# A nanobody at the tryptophan loop of a Nocardia proteinase inhibitor

A tryptophan, set in a loop rich in glycine and aspartate, was the landmark of this site on an SSI family serine proteinase inhibitor from Nocardia. All structures and outcomes here came from computer predictions rather than experiments.

Target: MRRRMVSVMVVLATTVTPLGVANAAPATGKTELTITVSESGDTATDGTFTLSCNPVGGDHWAGADACKRLDTLRAGGMTGFPPVPPDAWCTHQYGGPATAHIQGTWAGRKVDAVFDRNNGCEISRWDRLVPVLPQPPQA

Starting nanobody: QVQLQESGGGLVQPGGSLRLSCAASGTFSKFGALGWYRQAPGKERELVASIGGNGRTNYAESVEGRFTISRDNVKNTLYLQMNSLKPEDTAMYYCRDIATGSWGQGTQVTVSS

The two are predicted to dock like this:
């Protein structure tokens, strides 16, 4: 009597271990900032404001739009608010009297940065942060 | 972006009341601040009242206790209740989405006997 060959396909049991990648950690650090603005040209954006993100909270005038801007900058590789490099070539453009101070925690990292509009580099550094910082009126 | 349309202005006697409305064509910025500004002839536009996304309100000293700002996030409408109106309140009143910088067209309020 012929044995029926049971074709036991040896399924190569590749255990698909997912790489321990990850499940890239979500943005794991909290964002809680204090933003102080002076001479913005609008009393609604002058003063000291709080901003939290994930979830959005605080009394910052831009709310979720400020958090979105911070997320975009972080996705672009920014991890803080460094000063203009001392060897940067900057125009002598004046962007008005507005000043700002951002301090607290951004995505788990401490930040403490001051801002002005006294030359082209400082204006560009400021403008990248709008609406976290206000857009001053044109002089 | 969002278009803003004010209504409810007009002529009123001193001591009277008006309620301004500002309808948005879309959704206000989530947790963003909204405000009413005014500009009298020959003067700069000034903040009258603001309301933050957390509901906190601020008022110009000249209107404190007489004006009340409120918002309806379902209807996307901002309000200004103006009581005990004075001739000094005569101005063009503007709605603003402070988060985006957008302005309404304005509505005239005139307080005159």
């Amino acid at each position: 009597m012929r044995r029926r060959m049971v074709s036991v396909m040896v399924v190569l049991a590749t255990t698909v271990t997912p790489l321990g990648v990850a499940n890239a950690a979500p943005a794991t650090g909290k964002t809680e900032l204090t933003i102080t603005v002076s001479e913005s040209g609008d009393t609604a954006t002058d003063g000291t404001f709080t901003l939290s993100c994930n979830p959005v909270g605080g009394d910052h005038w831009a709310g979720a739009d400020a958090c979105k801007r911070l997320d975009t900058l972080r996705a672009g590789g920014m991890t803080g608010f460094p000063p203009v490099p001392p060897d940067a070539w900057c125009t002598h453009q004046y962007g008005g009297p507005a000043t700002a101070h951002i301090q607290g925690t951004w995505a788990g990292r401490k930040v403490d940065a001051v801002f002005d509009r006294n030359n082209g580099c400082e204006i560009s550094r400021w403008d990248r942060l709008v609406p976290v910082l206000p857009q001053p009126p044109q002089a | 972006q969002v278009q803003l349309q004010e209504s409810g202005g007009g002529l009123v006697q001193p001591g009277g009341s008006l309620r301004l409305s500002c309808a948005a064509s879309g959704t206000f910025s989530k947790f963003g601040a909204l405000g009413w500004y005014r500009q009298a002839p020959g003067k700069e536009r000034e903040l009258v009242a603001s309301i933050g996304g957390n509901g906190r309100t601020n008022y110009a000293e000249s209107v404190e206790g007489r004006f009340t700002i409120s918002r309806d996030n379902v209807k996307n409408t901002l309000y200004l209740q103006m009581n005990s109106l004075k001739p000094e309140d005569t101005a063009m009143y503007y709605c603003r989405d402070i988060a985006t910088g957008s302005w309404g067209q304005g509505t005239q309020v005139t307080v005159s006997s």

Numbering runs sequentially along each chain, without an antibody scheme. Initially, the binder's A33 and I98 lay against that tryptophan, target W61, with A33 also hydrogen-bonding to its backbone. Binder Y37 and R96 held target D42, while S29 and K30 hydrogen-bonded to target D65 and A64, respectively. Each mutant was built from the best design so far and compared with it.

## CDR1 and CDR3 on either side of W61

The first mutant combined K to E at position 30, F to Y at position 31 and I to L at position 98. According to the model, it increased binding. In CDR1, E30 kept the backbone bond to target A64 and gained contact with V56, while Y31 covered target G57 as well as V56. In CDR3, L98 met target A44 and W61 as isoleucine had. No single mutation could be credited, and all three were carried forward.

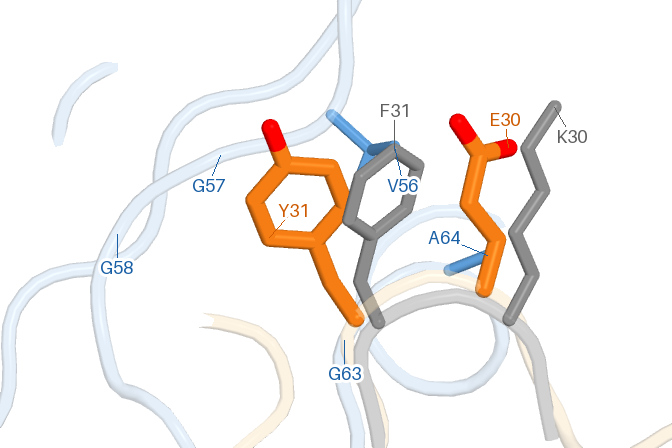
Positions 31 (F to Y) and 30 (K to E) near target V56, G57 and A64, with old side chains gray, new ones orange and target residues blue. Only one of the repeated predictions is pictured each time, with dashes for its possible hydrogen bonds; a bond that most other predictions lack is treated as absent in the text.

With T to I at position 100, predicted binding was diminished. Both side chains only grazed target D65, where a hydrocarbon had little to offer. A distant salt bridge between binder R56 and target D59 also disappeared, for no evident local reason. T100 stayed.

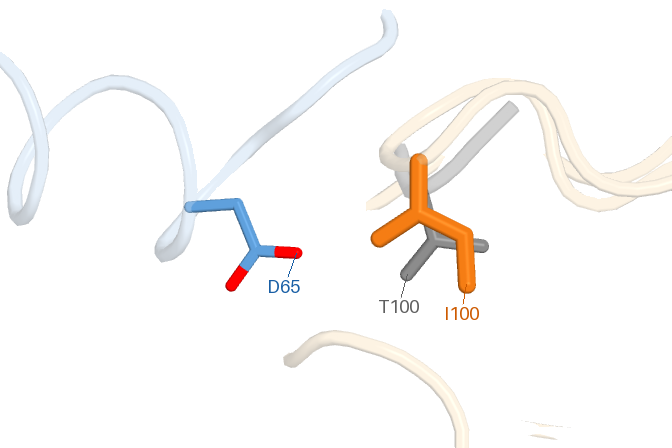
T to I at position 100, beside target D65.

## CDR2 and the D59 side

G to R at position 52 presumably made a superior binder. Glycine had made no lasting contact from this CDR2 position, whereas arginine lay against target F49 and D59. Its length and positive charge probably suited this aromatic and acidic pairing. R52 was kept.

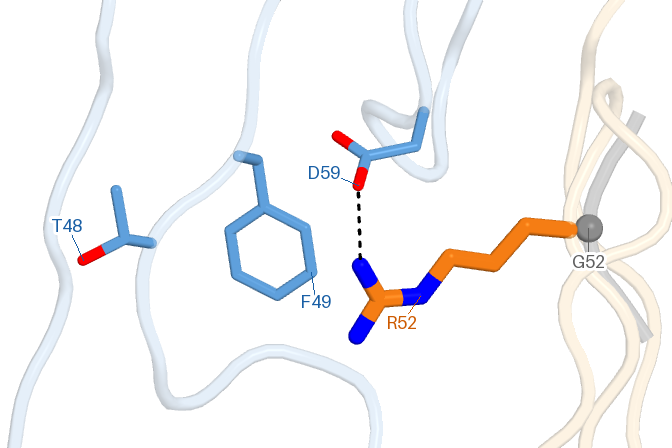
G to R at position 52, with target T48, F49 and D59.

Carrying Y to H at position 31, N to R at position 54 and L to P at position 98, the binder was predicted to be severely impaired. Those positions had touched target V56 and G57, D59, and A44, respectively. The mutant could not be placed reliably, so no culprit could be identified, and it was dropped.

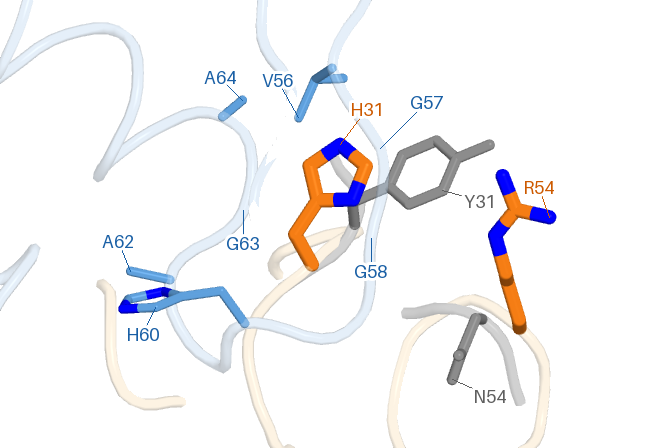
Y to H at position 31 and N to R at position 54, overlaid on the earlier pose near target V56, G57 and G58.

## CDR1 and its neighbours along the loop

G to M at position 32 made a much poorer binder in the model. Glycine had skimmed target W61, A62 and G63; methionine brushed only W61. Binder S29 and E30 also lost their hold on target D65, A64 and V56. A long side chain probably did not fit so near the loop, and G32 remained.

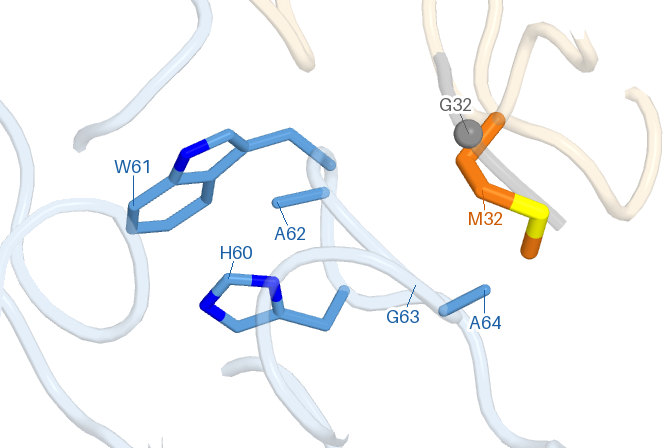
M replacing G at position 32, alongside target W61, A62 and G63.

The model found that Y to F at position 31 left binding about the same. The ring still covered target V56 and G57, although binder E30 slipped off V56. The hydroxyl apparently mattered little, but Y31 was retained.

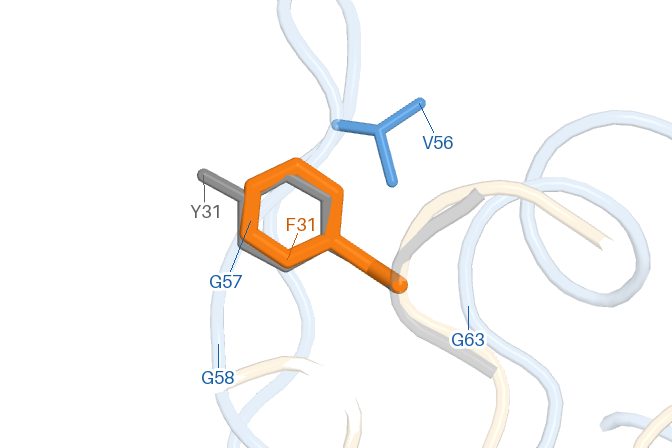
Y to F at position 31, facing target V56 and G57.

For G to I at position 32, R to Y at position 52 and A to F at position 99 together, computed binding fell sharply. The original residues had bordered target W61 to G63, F49 and D59, and A62, respectively. No trustworthy arrangement emerged for the mutant, leaving crowding at 32 or 99 and the lost charge at 52 as possible causes. It was discarded.

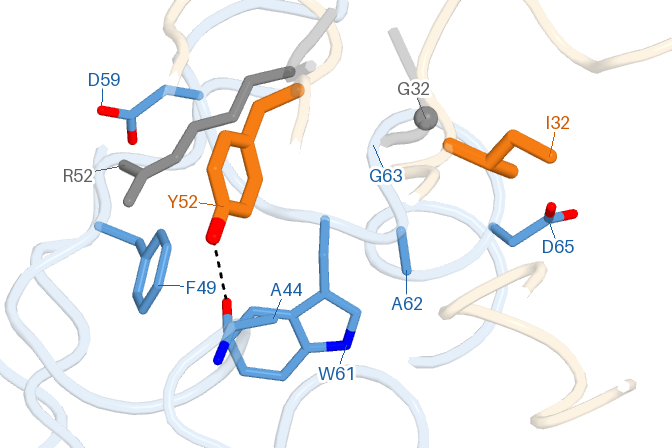
R to Y at position 52 and G to I at position 32, with target F49, D59 and W61.

Combining G to A at position 32, N to L at position 54 and R to E at position 56 presumably made a far inferior binder. A32 skimmed the same residues as glycine, and L54 shifted from target D59 to G58. Binder E56 replaced a salt bridge to D59 with a nearby like charge. Elsewhere, binder A99 gained target D65 and E30 lost V56. Repulsion was a plausible cause, though not isolated, and none of these mutations was kept.

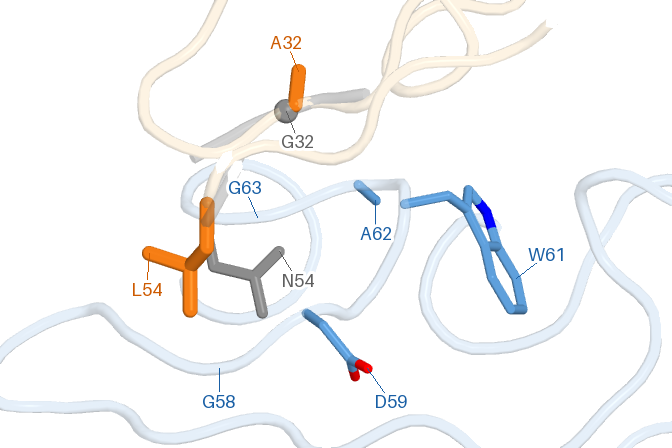
G to A at position 32 and N to L at position 54, near target G58, D59 and W61.

## CDR3 and CDR1 along W61 to D65

Carrying L to I at position 98, the binder was essentially unchanged in predicted binding. Leucine had rested on target A44 in this background, and isoleucine touched both A44 and W61. Either branched hydrocarbon seemed adequate, so L98 stayed.

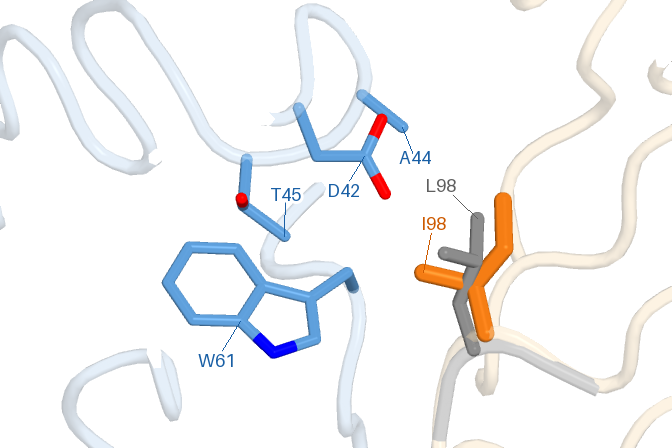
L to I at position 98, by target A44 and W61.

A to W at position 99 gave a far poorer binder by prediction. Alanine had nestled against target A62, while the mutant had no dependable placement. The large ring probably lacked room, and A99 was retained.

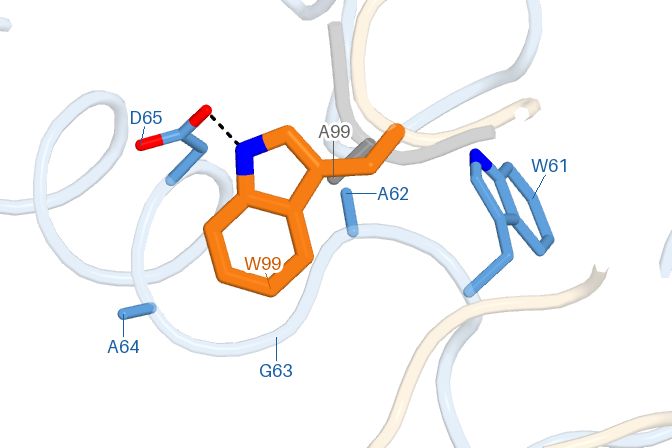
A to W at position 99, next to target W61 and A62.

According to the model, Y to T at position 31 decreased binding. Threonine kept target V56, traded G57 for G63 and hydrogen-bonded to the A64 backbone, while binder S29 and E30 lost their contacts. Since phenylalanine had been tolerated, the missing ring was a likely cause. Y31 stayed.

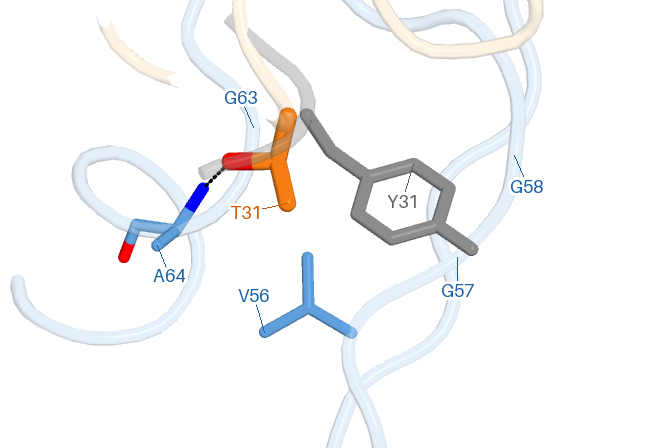
Y to T at position 31, among target V56, G57, G63 and A64.

With G to N at position 32, predicted binding dropped. Asparagine grazed target W61 and A62, with D65 replacing G63. Binder Y31 picked up G63, but S29 and E30 again let go. As with methionine, an added side chain seemed to disturb a close fit, so glycine remained.

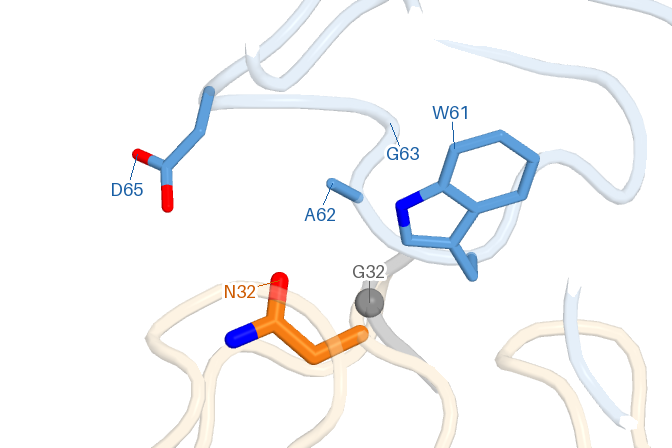
N replacing G at position 32, near target W61, A62 and D65.

A to N at position 99 presumably left the binder on par with the best design so far. Asparagine kept target A62 and added a backbone bond to W61. Binder Y31 bonded to the target backbone at G63, R52 did so at T48, and S50 met A44, while the S29 and E30 contacts vanished. Gains and losses may have balanced, and A99 stayed.

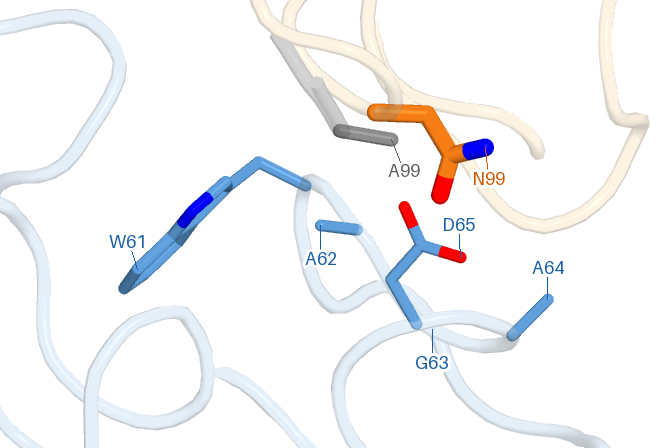
A to N at position 99, beside target W61 and A62.

## CDR2 against D59 and H60

Carrying G to P at position 53, the binder was improved in computed binding. Glycine had made no persistent contact; proline sat against target D59 and H60 and may also have stiffened CDR2. Binder Y31, R52 and A99 gained hydrogen bonds to the target backbone at G63, T48 and W61, respectively. The S29 and E30 contacts disappeared here too, so their loss alone could not explain the earlier declines. P53 was kept.

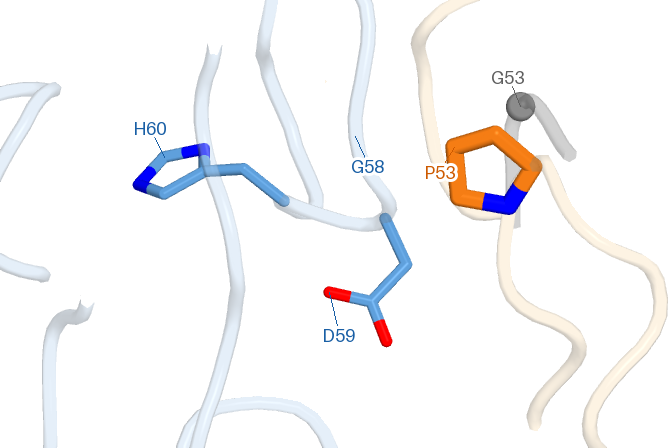
G to P at position 53, with target D59 and H60.

Y to F at position 31, S to D at position 50 and R to L at position 52 together made a much poorer predicted binder. F31 kept target V56 and the G63 backbone bond but lost G57, and D50 only grazed target A44, as serine had. L52 still touched target D59 but gave up the salt bridge, F49 and the T48 bond. Binder A99 also lost its bond to W61. Losing arginine seemed the likeliest cause, though an extra acid near this acidic surface may have contributed. The mutant was dropped.

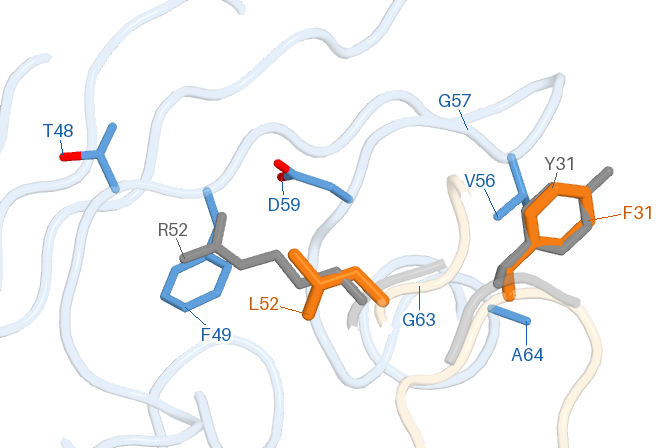
Y to F at position 31 and R to L at position 52, with target T48, F49, V56 and D59.

## What this target wants

The best design overall carried E30, Y31, R52, P53 and L98. It had a confidently modelled interface and far better predicted binding than the start.

Final nanobody: QVQLQESGGGLVQPGGSLRLSCAASGTFSEYGALGWYRQAPGKERELVASIRPNGRTNYAESVEGRFTISRDNVKNTLYLQMNSLKPEDTAMYYCRDLATGSWGQGTQVTVSS

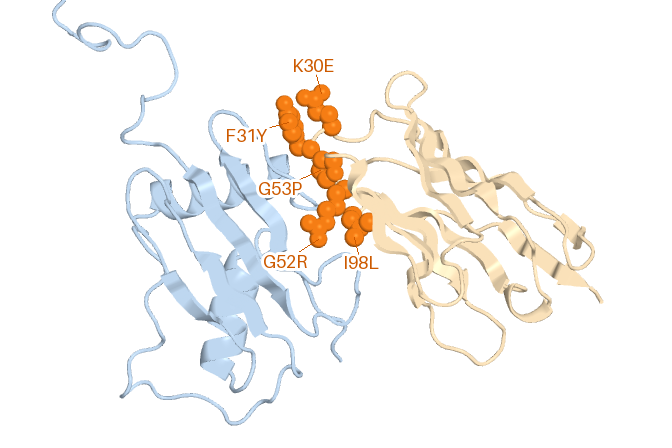
The final complex, with the target pale blue, the binder pale orange and side chains differing from the start as orange spheres.

The predictions favored a close fit around target W61, with backbone bonds from binder A33 and A99 and leucine or isoleucine at 98. They favored an aromatic ring at 31 over target V56 and G57, arginine at 52 reaching target T48, F49 and D59, and proline at 53 against D59 and H60. Binder Y37 and R96 held target D42 in both the starting and final designs, though neither was varied.

The predictions argued against replacing glycine at 32, placing isoleucine at 100, or adding a bulky ring at 99, where alanine or asparagine sufficed. More tentatively, since the evidence came from combined mutations, they disfavored acidic side chains in CDR2 near target D59.